The surface at stake here is a largely helical face of the target, with a greasy groove at its centre and charged residues along its rim. The target is ribonuclease VapC from Nevskiaceae (the sequence may cover only one domain), a member of a family known as the toxin halves of bacterial toxin-antitoxin pairs. The binder is a nanobody, a single antibody domain that reaches its target mainly through three loops, CDR1, CDR2 and CDR3. Both the complexes and the verdicts on binding below come from computer models, not from experiments.

Target sequence: MKYLLDSNIVVAAIKGRLPVAVRLSSMRPGDIAVPIIAKMEAEMALRADTRAQNRYGKLLREFFANVRVLDFGAAEAQHAITLGGYQRQGGGAPMDNYNLLVAATALAHQLVLVTDDTLAFADVPGLDVENWLRAAV

Starting nanobody: QVQLQESGGGLVQAGGSLRLSCAASGSTFSIIFAGWYRQAPGKQREFVAISIVDALYYAGSVKGRFTISRDNAKNTVYLQMNSLEPEDTAVYYCNVFIAANNYWGQGTQVTVSA

Co-folded model of the target and the binder:
């Protein structure tokens, strides 16, 4: 595993954003994973939109059935506790709860986080972040 | 295991046409995106065309001459190549992304003579 995909990147891939599709064409089996938080967000968003459900629902379900989905357990929680403590002590901007859990998952597995919201993670120590939506084709 | 069957390559004179086909078998899952890349001798592999759910994209060098299409019922992607130029000479590779996995064809040679 090398890359952890945030929900906005998964959705971009399914909807066919070219820079993400070209980047995915270079991935080997097992290179990508998704945190369970991002799966939850993507599926909730899809179920709220009947047109998106009809158009992308099967593709998204098949994607999640075939990708490594990382659970949020004790190891991830310890990383979230440490990062939350760092932020309360003035060591960076506070994160919303979902982003904190996603960052903690990436740290626990030593993965590069792939997201379109790079600013939300800019202050996380030890976290490598990439934005595949901004990559050259 | 997914298998890709590429066909339609060969030798053609400049100004001619070829149609490449790539049929995916061995999976019951849907193709999310499919496309074509090419590699000329001594050059890096380059993007040619890609078909995604809502969009088609082309490299600038082939836009207006090449057309990508898909037959989802047959899990097959096509590249219609018109007005071929010697600079189009390369090995053409089919790429499909199925469910969460990326697959490549063996490549098919296209040679365009002056």
């Amino acid at each position: 595993m090398k890359y952890l995909l945030d929900s906005n990147i998964v959705v971009a891939a399914i909807k066919g954003r070219l820079p993400v599709a070209v980047r995915l064409s270079s991935m080997r089996p097992g290179d990508i994973a998704v945190p369970i938080i991002a799966k939850m967000e993507a599926e909730m968003a899809l179920r709220a939109d009947t047109r998106a459900q009809n158009r992308y629902g099967k593709l998204l379900r098949e994607f999640f059935a075939n990708v490594r989905v990382l659970d949020f357990g004790a190891a991830e929680a310890q990383h979230a506790i440490t990062l939350g403590g760092y932020q309360r002590q003035g060591g960076g901007a506070p994160m919303d709860n979902y982003n904190l859990l996603v960052a903690a998952t990436a740290l626990a597995h030593q993965l590069v986080l792939v997201t379109d919201d790079t600013l939300a993670f800019a202050d996380v120590p030890g976290l490598d972040v990439e934005n595949w939506l901004r990559a050259a084709v | 295991q997914v298998q890709l069957q590429e066909s339609g390559g060969g030798l053609v004179q400049a100004g001619g046409s070829l149609r490449l086909s790539c049929a995916a078998s061995g999976s019951t899952f849907s193709i999310i995106f499919a496309g074509w890349y090419r590699q000329a001798p001594g050059k890096q592999r380059e993007f040619v065309a890609i078909s995604i759910v809502d969009a088609l994209y082309y490299a600038g060098s082939v836009k207006g001459r090449f057309t990508i299409s898909r037959d989802n019922a047959k899990n097959t992607v096509y590249l219609q190549m018109n007005s071929l130029e010697p600079e189009d000479t390369a090995v053409y590779y089919c790429n499909v992304f199925i469910a969460a996995n990326n697959y490549w064809g063996q490549g098919t040679q296209v040679t365009v003579s002056a």

Residues are numbered sequentially along each chain, not by an antibody scheme.

On the target, L18, A21, L24, L59 and F63 supply much of the greasy surface. Around them lie the positive charges of K15, R55 and K58 and the negative charge of E62. S25 and M27 offer backbone atoms for hydrogen bonds.

On the binder, CDR1 set F29 and S30 against E62, I32 against I14 and L59, and F33 against A21 and L24. In CDR2, I52 sat on G16, V53 on Y56 and Y57 on L18, while D54 formed a salt bridge with R55. In CDR3, F97 lay against L24 and F63, A99 and A100 lined the stretch from E62 to V67, and N102 bonded to the backbone of M27.

Each round made one or two changes to the template, meaning the best design so far. A change was kept only if the predicted binding improved.

## Round 1: V53L/D54W

This round changed two neighbours in CDR2. The likely effect of V53L/D54W was that binding became much weaker. V53 had rested on the target's Y56, and L53 did so too while also reaching L59. D54 had paired its negative charge with R55 and hydrogen-bonded to Y56. W54 only leaned on those two residues, and I32 lost its contact with L59. Tryptophan carries no charge, so losing the salt bridge probably hurt, though the two changes were not tested apart. The template stayed as it was.

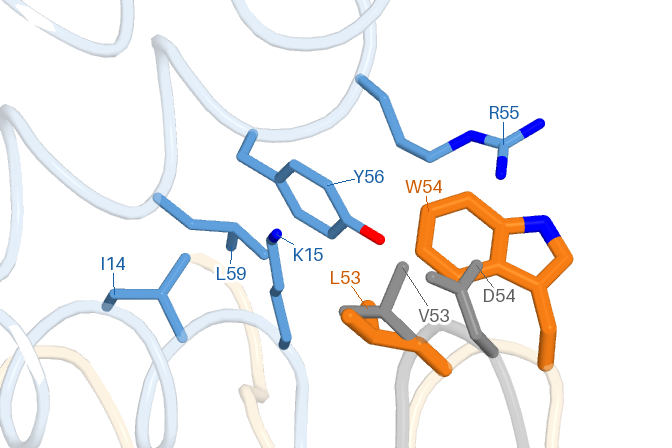
V53L/D54W in close-up, with the old side chains in gray, the new ones in orange and target residues I14, K15, R55, Y56 and L59 in blue. Throughout, dashed lines are the polar contacts of just the one model drawn; the description keeps to bonds found in a majority of the models.

## Round 2: F97D

Here a CDR3 phenylalanine became aspartate. In terms of binding the target, F97D presumably made the binder far inferior to the template. F97 had sat against the target's L24 and F63, both hydrophobic. For D97 the model gave no placement that could be trusted, so its contacts cannot be described. A plausible reason is that a small, charged side chain is a poor substitute for an aromatic ring beside two greasy residues. F97 remained in the template.

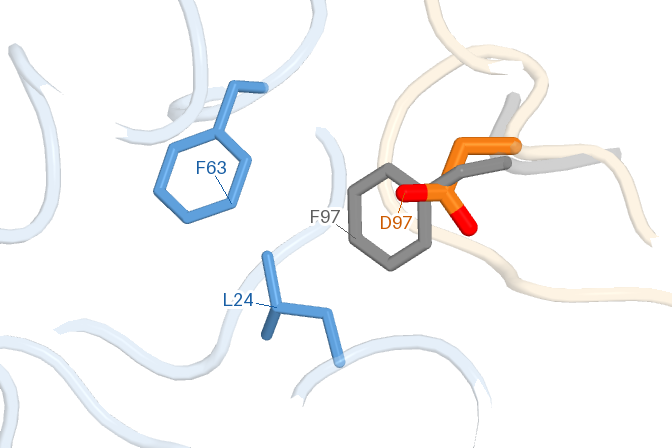
F97D laid onto the earlier design's pose, with target residues L24 and F63.

## Round 3: F29G/N95Y

This pair joined a CDR1 position to one in CDR3. Applied to this binder, F29G/N95Y was predicted to be beneficial for binding the target. F29 had lain against E62 and N66, whereas G29, with no side chain, only grazed E62. N95 had scarcely met S25, and Y95 now rested firmly on it. Nearby, F33 gained a contact with A13, I32 lost L59, and W104 lost its hydrogen bond to the backbone of S25. The larger tyrosine may have covered more of the target, but the pair was judged together, so neither change can claim the credit. Both G29 and Y95 entered the template.

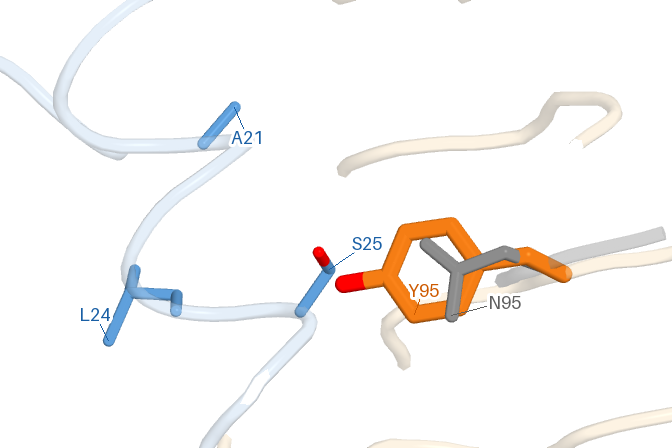
N95Y in close-up, with target residues A21, L24 and S25.

## Round 4: N102T

N102 sits late in CDR3. For N102T and binding to the target, the predicted direction was steeply downward. In the new template, N102's side chain hydrogen-bonded to the backbone of L24, S25 and M27 and also rested on S25. T102 kept the contact with S25 but bonded only to L24. Other contacts shifted as well: I50 and I52 gained L18 and W104 regained its bond to S25's backbone, while F33 lost A13, F47 lost L18 and V53 lost Y56. Threonine has no amide group, and the missing hydrogen bonds may account for part of the fall. N102 was kept.

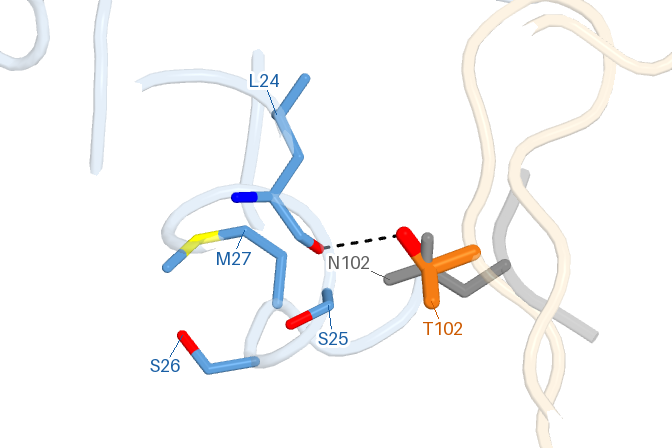
N102T in close-up, with target residues L24, S25, S26 and M27.

## Round 5: I52E/A100W

One change fell in CDR2, the other in CDR3. Seemingly, the I52E/A100W variant's affinity for the target was far lower than the template's. I52 had sat on G16, and A100 had fitted against F63, N66 and V67. Neither E52 nor W100 could be placed reliably. Tryptophan is far bulkier than alanine and may simply not have fitted there, but with E52 alongside it the blame cannot be assigned. Neither change was carried forward.

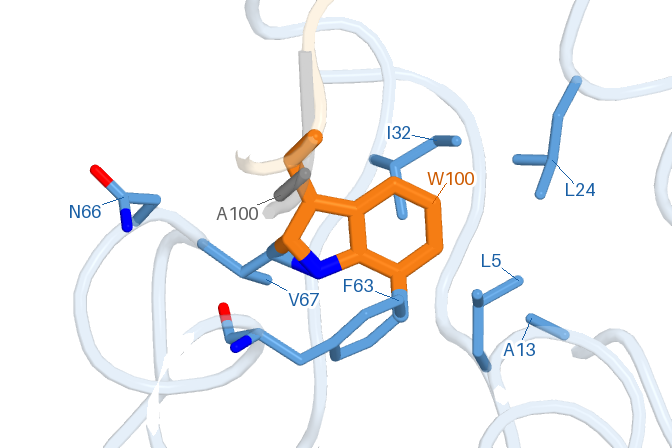
A100W in close-up, with target residues L5, A13, L24, I32, F63, N66 and V67.

## Round 6: G29L

This round returned to the CDR1 position that had become glycine. G29L appeared to improve binding to the target, according to the prediction. G29 had only skimmed E62, while L29 settled against it. As this was a single change, the predicted gain belongs to it. Leucine probably helped by restoring a side chain with some bulk where glycine had none. The template now carried L29 and Y95.

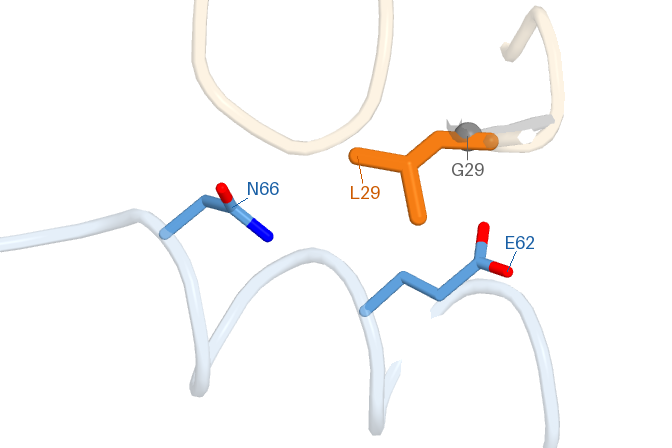
G29L in close-up, with target residues E62 and N66.

## Round 7: N102S

N102 was tested again, this time as serine. The likely effect of N102S was that binding became weaker. S102 kept its side-chain hydrogen bond to the backbone of L24, but lost those to S25 and M27 along with the contact against S25. In CDR2, V53 lost Y56 and D54 lost its packing against R55. Serine is smaller than asparagine and, like threonine, lacks the amide, which may be why it held less of this stretch. N102 stayed.

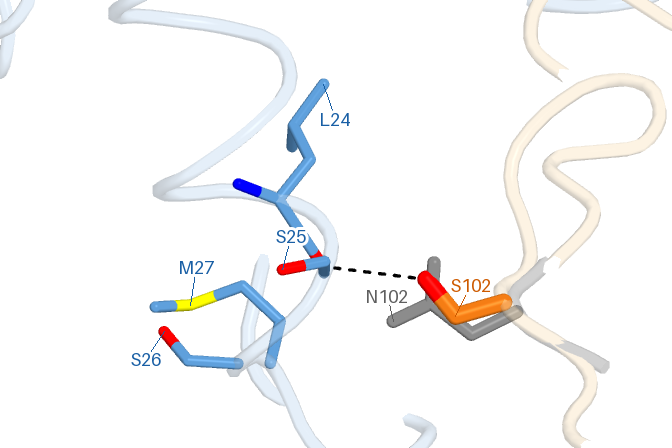
N102S in close-up, with target residues L24, S25, S26 and M27.

## Round 8: I32D/A99M

I32 lies in CDR1 and A99 in CDR3. In terms of binding the target, I32D/A99M presumably made the binder far inferior to the template. I32 had nestled against I14, and A99 against E62 and N66. The model could not settle on a position for either replacement. Swapping a greasy isoleucine for a charged aspartate beside I14 was probably costly, but the share owed to A99M is unknown. Both original residues were retained.

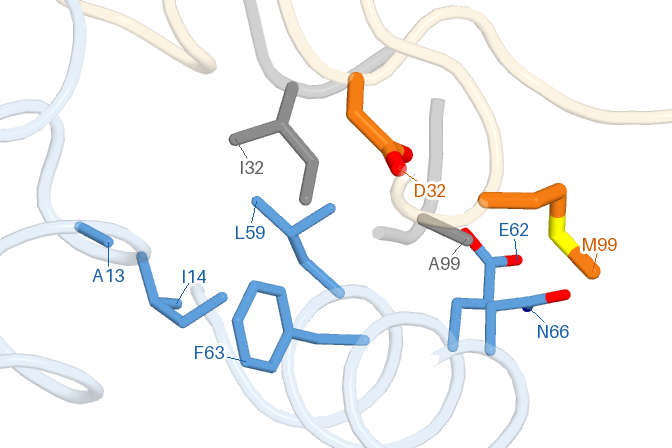
I32D/A99M in close-up, with target residues A13, I14, L59, E62, F63 and N66.

## Round 9: D54F/Y57Q

Both changes were in CDR2. Applied to this binder, D54F/Y57Q was predicted to be detrimental to binding the target. D54 had held its salt bridge with R55; F54 lay against R55 and Y56 without one. Y57 had hydrogen-bonded to the backbone of G16 and rested on L18, and Q57 kept only the contact with L18. V53 also let go of Y56. Losing the charge pair with R55 is again a likely contributor, although Y57Q may have played its part. The template was unchanged.

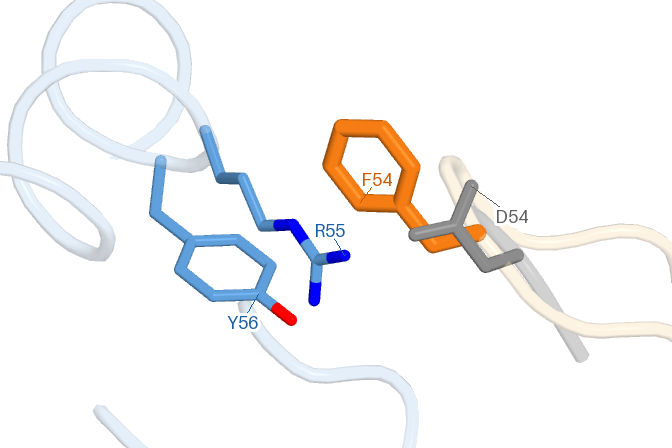
D54F in close-up, with target residues R55 and Y56.

## Round 10: V53Y

This was a single change in CDR2. For V53Y and binding to the target, the predicted direction was downward. V53 had touched Y56 and L59. Y53 gained a hydrogen bond to R55 and lay against R55 and Y56, but gave up L59. Meanwhile I32 lost I14, and D54 lost its packing on R55. The new bond thus came with losses nearby, perhaps because tyrosine is much larger than valine and disturbed its neighbours. V53 was kept.

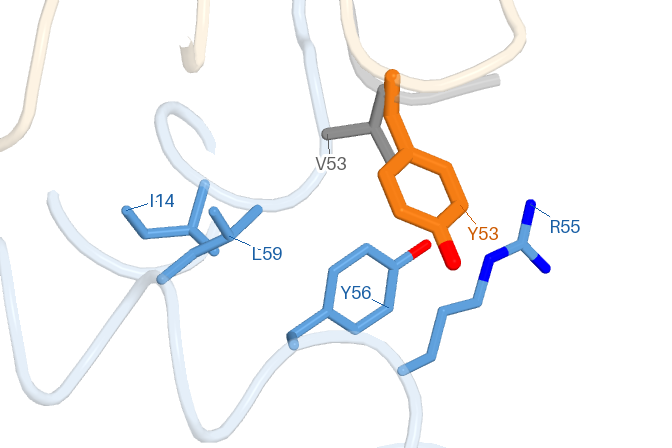
V53Y in close-up, with target residues I14, R55, Y56 and L59.

## Round 11: S30E/D54Y

This pair spanned CDR1 and CDR2. Seemingly, the S30E/D54Y variant's affinity for the target was far lower than the template's. S30 had bonded to E62 through both its backbone and its side chain. E30 kept the backbone bond, formed a salt bridge with K58 and rested on K58 and L59. Y54 lay against R55 and Y56 but lost D54's salt bridge, and V53 lost Y56. One charge pair was therefore exchanged for another, and placing a negative side chain near the negative E62 may have added a penalty. The two effects cannot be separated. S30 and D54 remained.

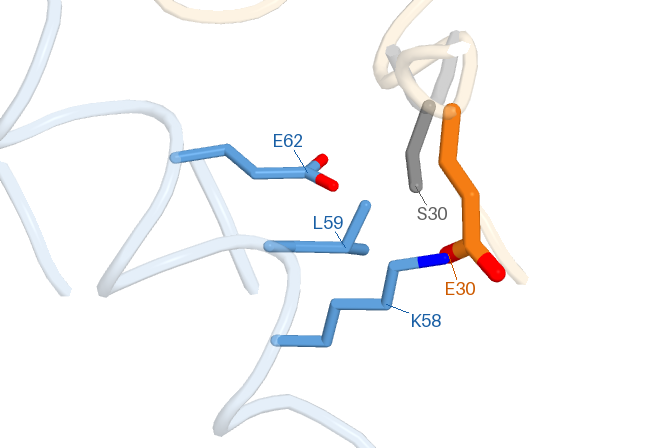
S30E in close-up, with target residues K58, L59 and E62.

## Round 12: Y57E/Y95T

One tyrosine was replaced in CDR2 and one in CDR3. Y57E/Y95T appeared to impair binding to the target severely, as modelled. E57 still rested on L18 but lost Y57's hydrogen bond to the backbone of G16. T95 only brushed S25, where Y95 had sat squarely. F33 lost A13, Y37 lost its hydrogen bond to S25, and N102 lost its bond to L24's backbone. I50 gained L18 and W104 regained its bond to S25's backbone, evidently without making up the difference. A charged glutamate is probably a poor partner for greasy L18, but the contribution of Y95T is not known. Both tyrosines stayed.

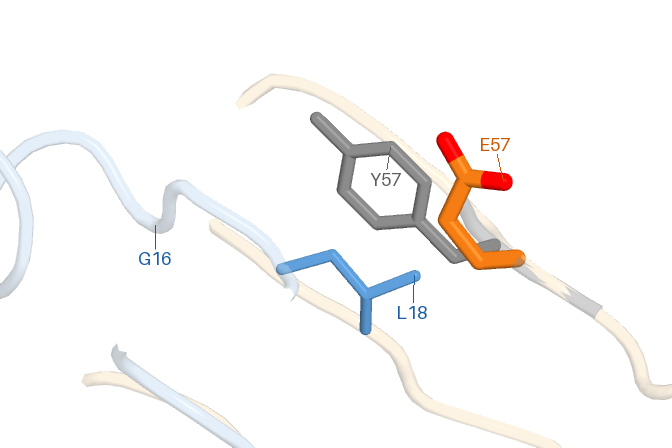
Y57E in close-up, with target residues G16 and L18.

## Round 13: I52T

This round changed I52 in CDR2 on its own. The likely effect of I52T was that binding became stronger. I52 had rested on G16 and L18. T52 gave up L18, kept G16 and formed a side-chain hydrogen bond to the backbone of K15. Around it, I32 regained L59, F33 exchanged A13 for G16, and V53 gained K15. On the debit side, D54 lost its packing on R55 and Y57 its bond to G16's backbone. Threonine's hydroxyl can hydrogen-bond where isoleucine cannot, which may explain the gain. The template now carried L29, Y95 and T52.

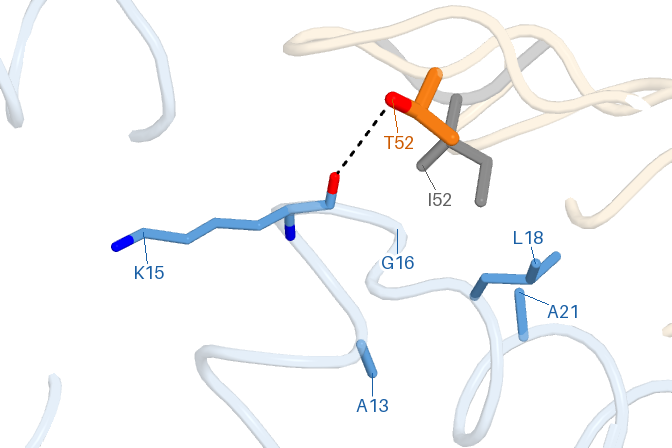
I52T in close-up, with target residues A13, K15, G16, L18 and A21.

## Round 14: T52E/N102I

This pair altered the new CDR2 threonine and the CDR3 asparagine. In terms of binding the target, T52E/N102I presumably made the binder far inferior to the template. T52 had bonded to K15's backbone and sat on G16, while N102 had bonded to the backbone of L24, S25 and M27. Neither new side chain had a dependable position in the model. Isoleucine's side chain cannot form hydrogen bonds, so N102I probably gave up all of those, but E52 may have done as much harm. T52 and N102 were retained.

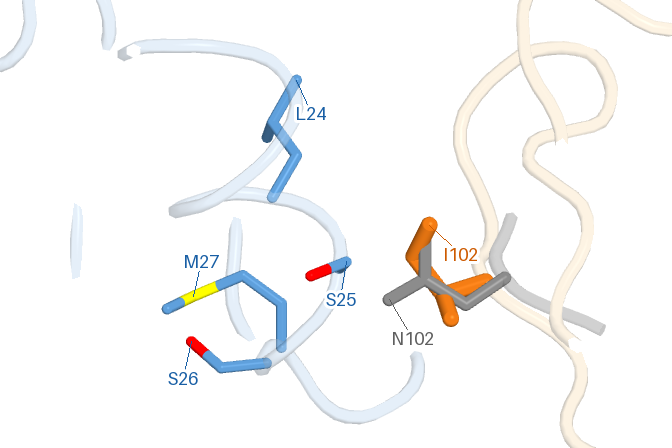
N102I in close-up, with target residues L24, S25, S26 and M27.

## Round 15: F33I/Y57F

F33 is in CDR1 and Y57 in CDR2. Applied to this binder, F33I/Y57F was predicted to be neutral for binding the target. I33 kept F33's contacts with G16 and A21 but lost L24. F57 rested on L18 just as Y57 had, and V53 picked up L59. Both replacements are hydrophobic, like the surface they face, which may be why little changed. With no predicted gain, the template kept F33 and Y57.

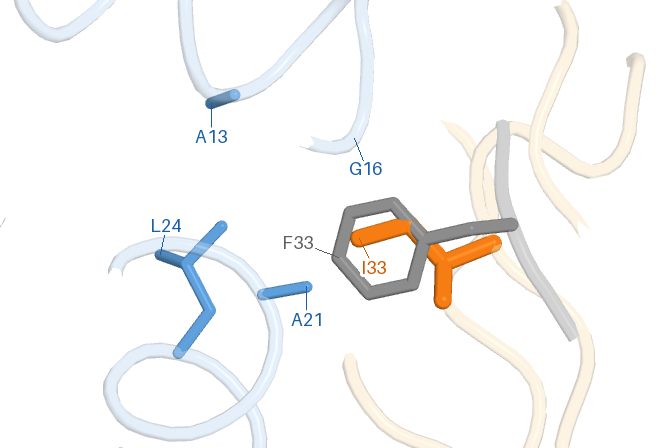
F33I in close-up, with target residues A13, G16, A21 and L24.

## Round 16: N102S

Serine was tried at N102 once more, now alongside T52. For N102S and binding to the target, the predicted direction was level: neither up nor down. S102 again kept only the bond to L24's backbone, losing those to S25 and M27 and its contact with S25. W104 gained a hydrogen bond to S25's backbone, while Y37 lost its packing there. The same change had been predicted to weaken binding before I52T was in place, and the contacts do not show clearly why it was tolerated here. N102 stayed in the template.

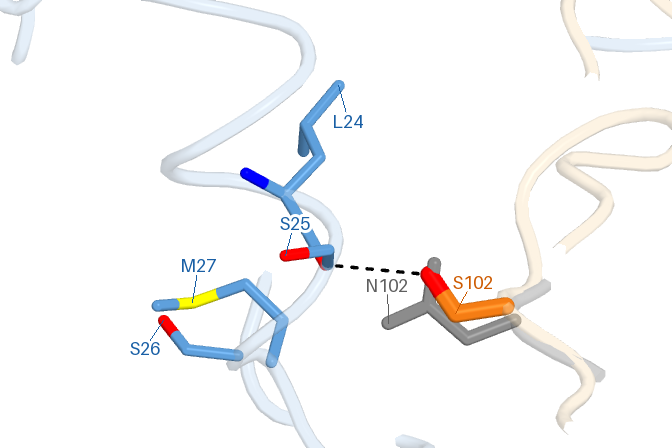
N102S in the later template, with target residues L24, S25, S26 and M27.

## The final design and what this target wants

The best design overall was the one reached in round 13. It differs from the start by F29L, I52T and N95Y, and its binding was predicted to be far better than the starting design's.

Final nanobody: QVQLQESGGGLVQAGGSLRLSCAASGSTLSIIFAGWYRQAPGKQREFVAISTVDALYYAGSVKGRFTISRDNAKNTVYLQMNSLEPEDTAVYYCYVFIAANNYWGQGTQVTVSA

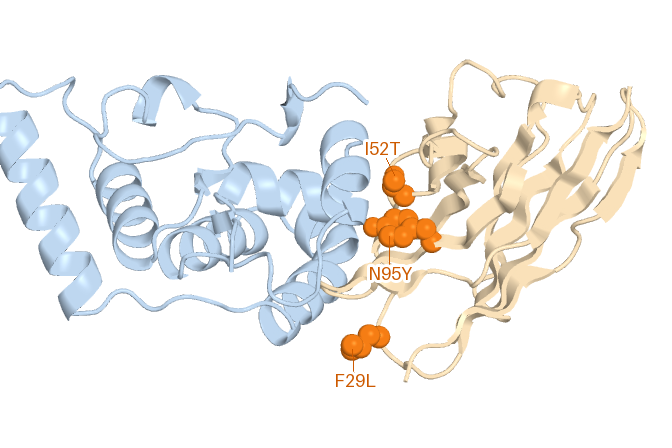
The whole final complex, with the target in pale blue, the binder in pale orange and the side chains that differ from the start as orange spheres.

The predictions favor greasy side chains over the target's hydrophobic groove. F97, against L24 and F63, is the clearest case, since aspartate there alone was predicted to be ruinous. Position 33 seems more forgiving: phenylalanine and isoleucine came out level, though isoleucine was tried only alongside Y57F. At 57, an aromatic ring over L18 looks suitable, while glutamine and glutamate appeared only in losing pairs. I32 probably belongs to this greasy set too.

Near R55, an aspartate at 54 is favored. Tryptophan, phenylalanine and tyrosine each lost the salt bridge and fared worse, though always with a second change present. Beside it, valine at 53 looks better than the bulkier tyrosine.

Position 52 favors a small side chain able to hydrogen-bond, as threonine does with K15's backbone. Glutamate there did badly both times, each time in a pair. At 102, asparagine is the safest choice: threonine was predicted to be much worse, while serine was worse in one template and level in another.

At 29, leucine beat glycine, but it was never compared directly with the original phenylalanine. Tyrosine at 95 arrived in a winning pair and its loss came in a losing one, so its value is likely but unproven. The evidence for keeping S30, A99 and A100 is similarly indirect. Until each is tested alone, the cautious course is to avoid extra bulk at 99 and 100 and added negative charge beside E62.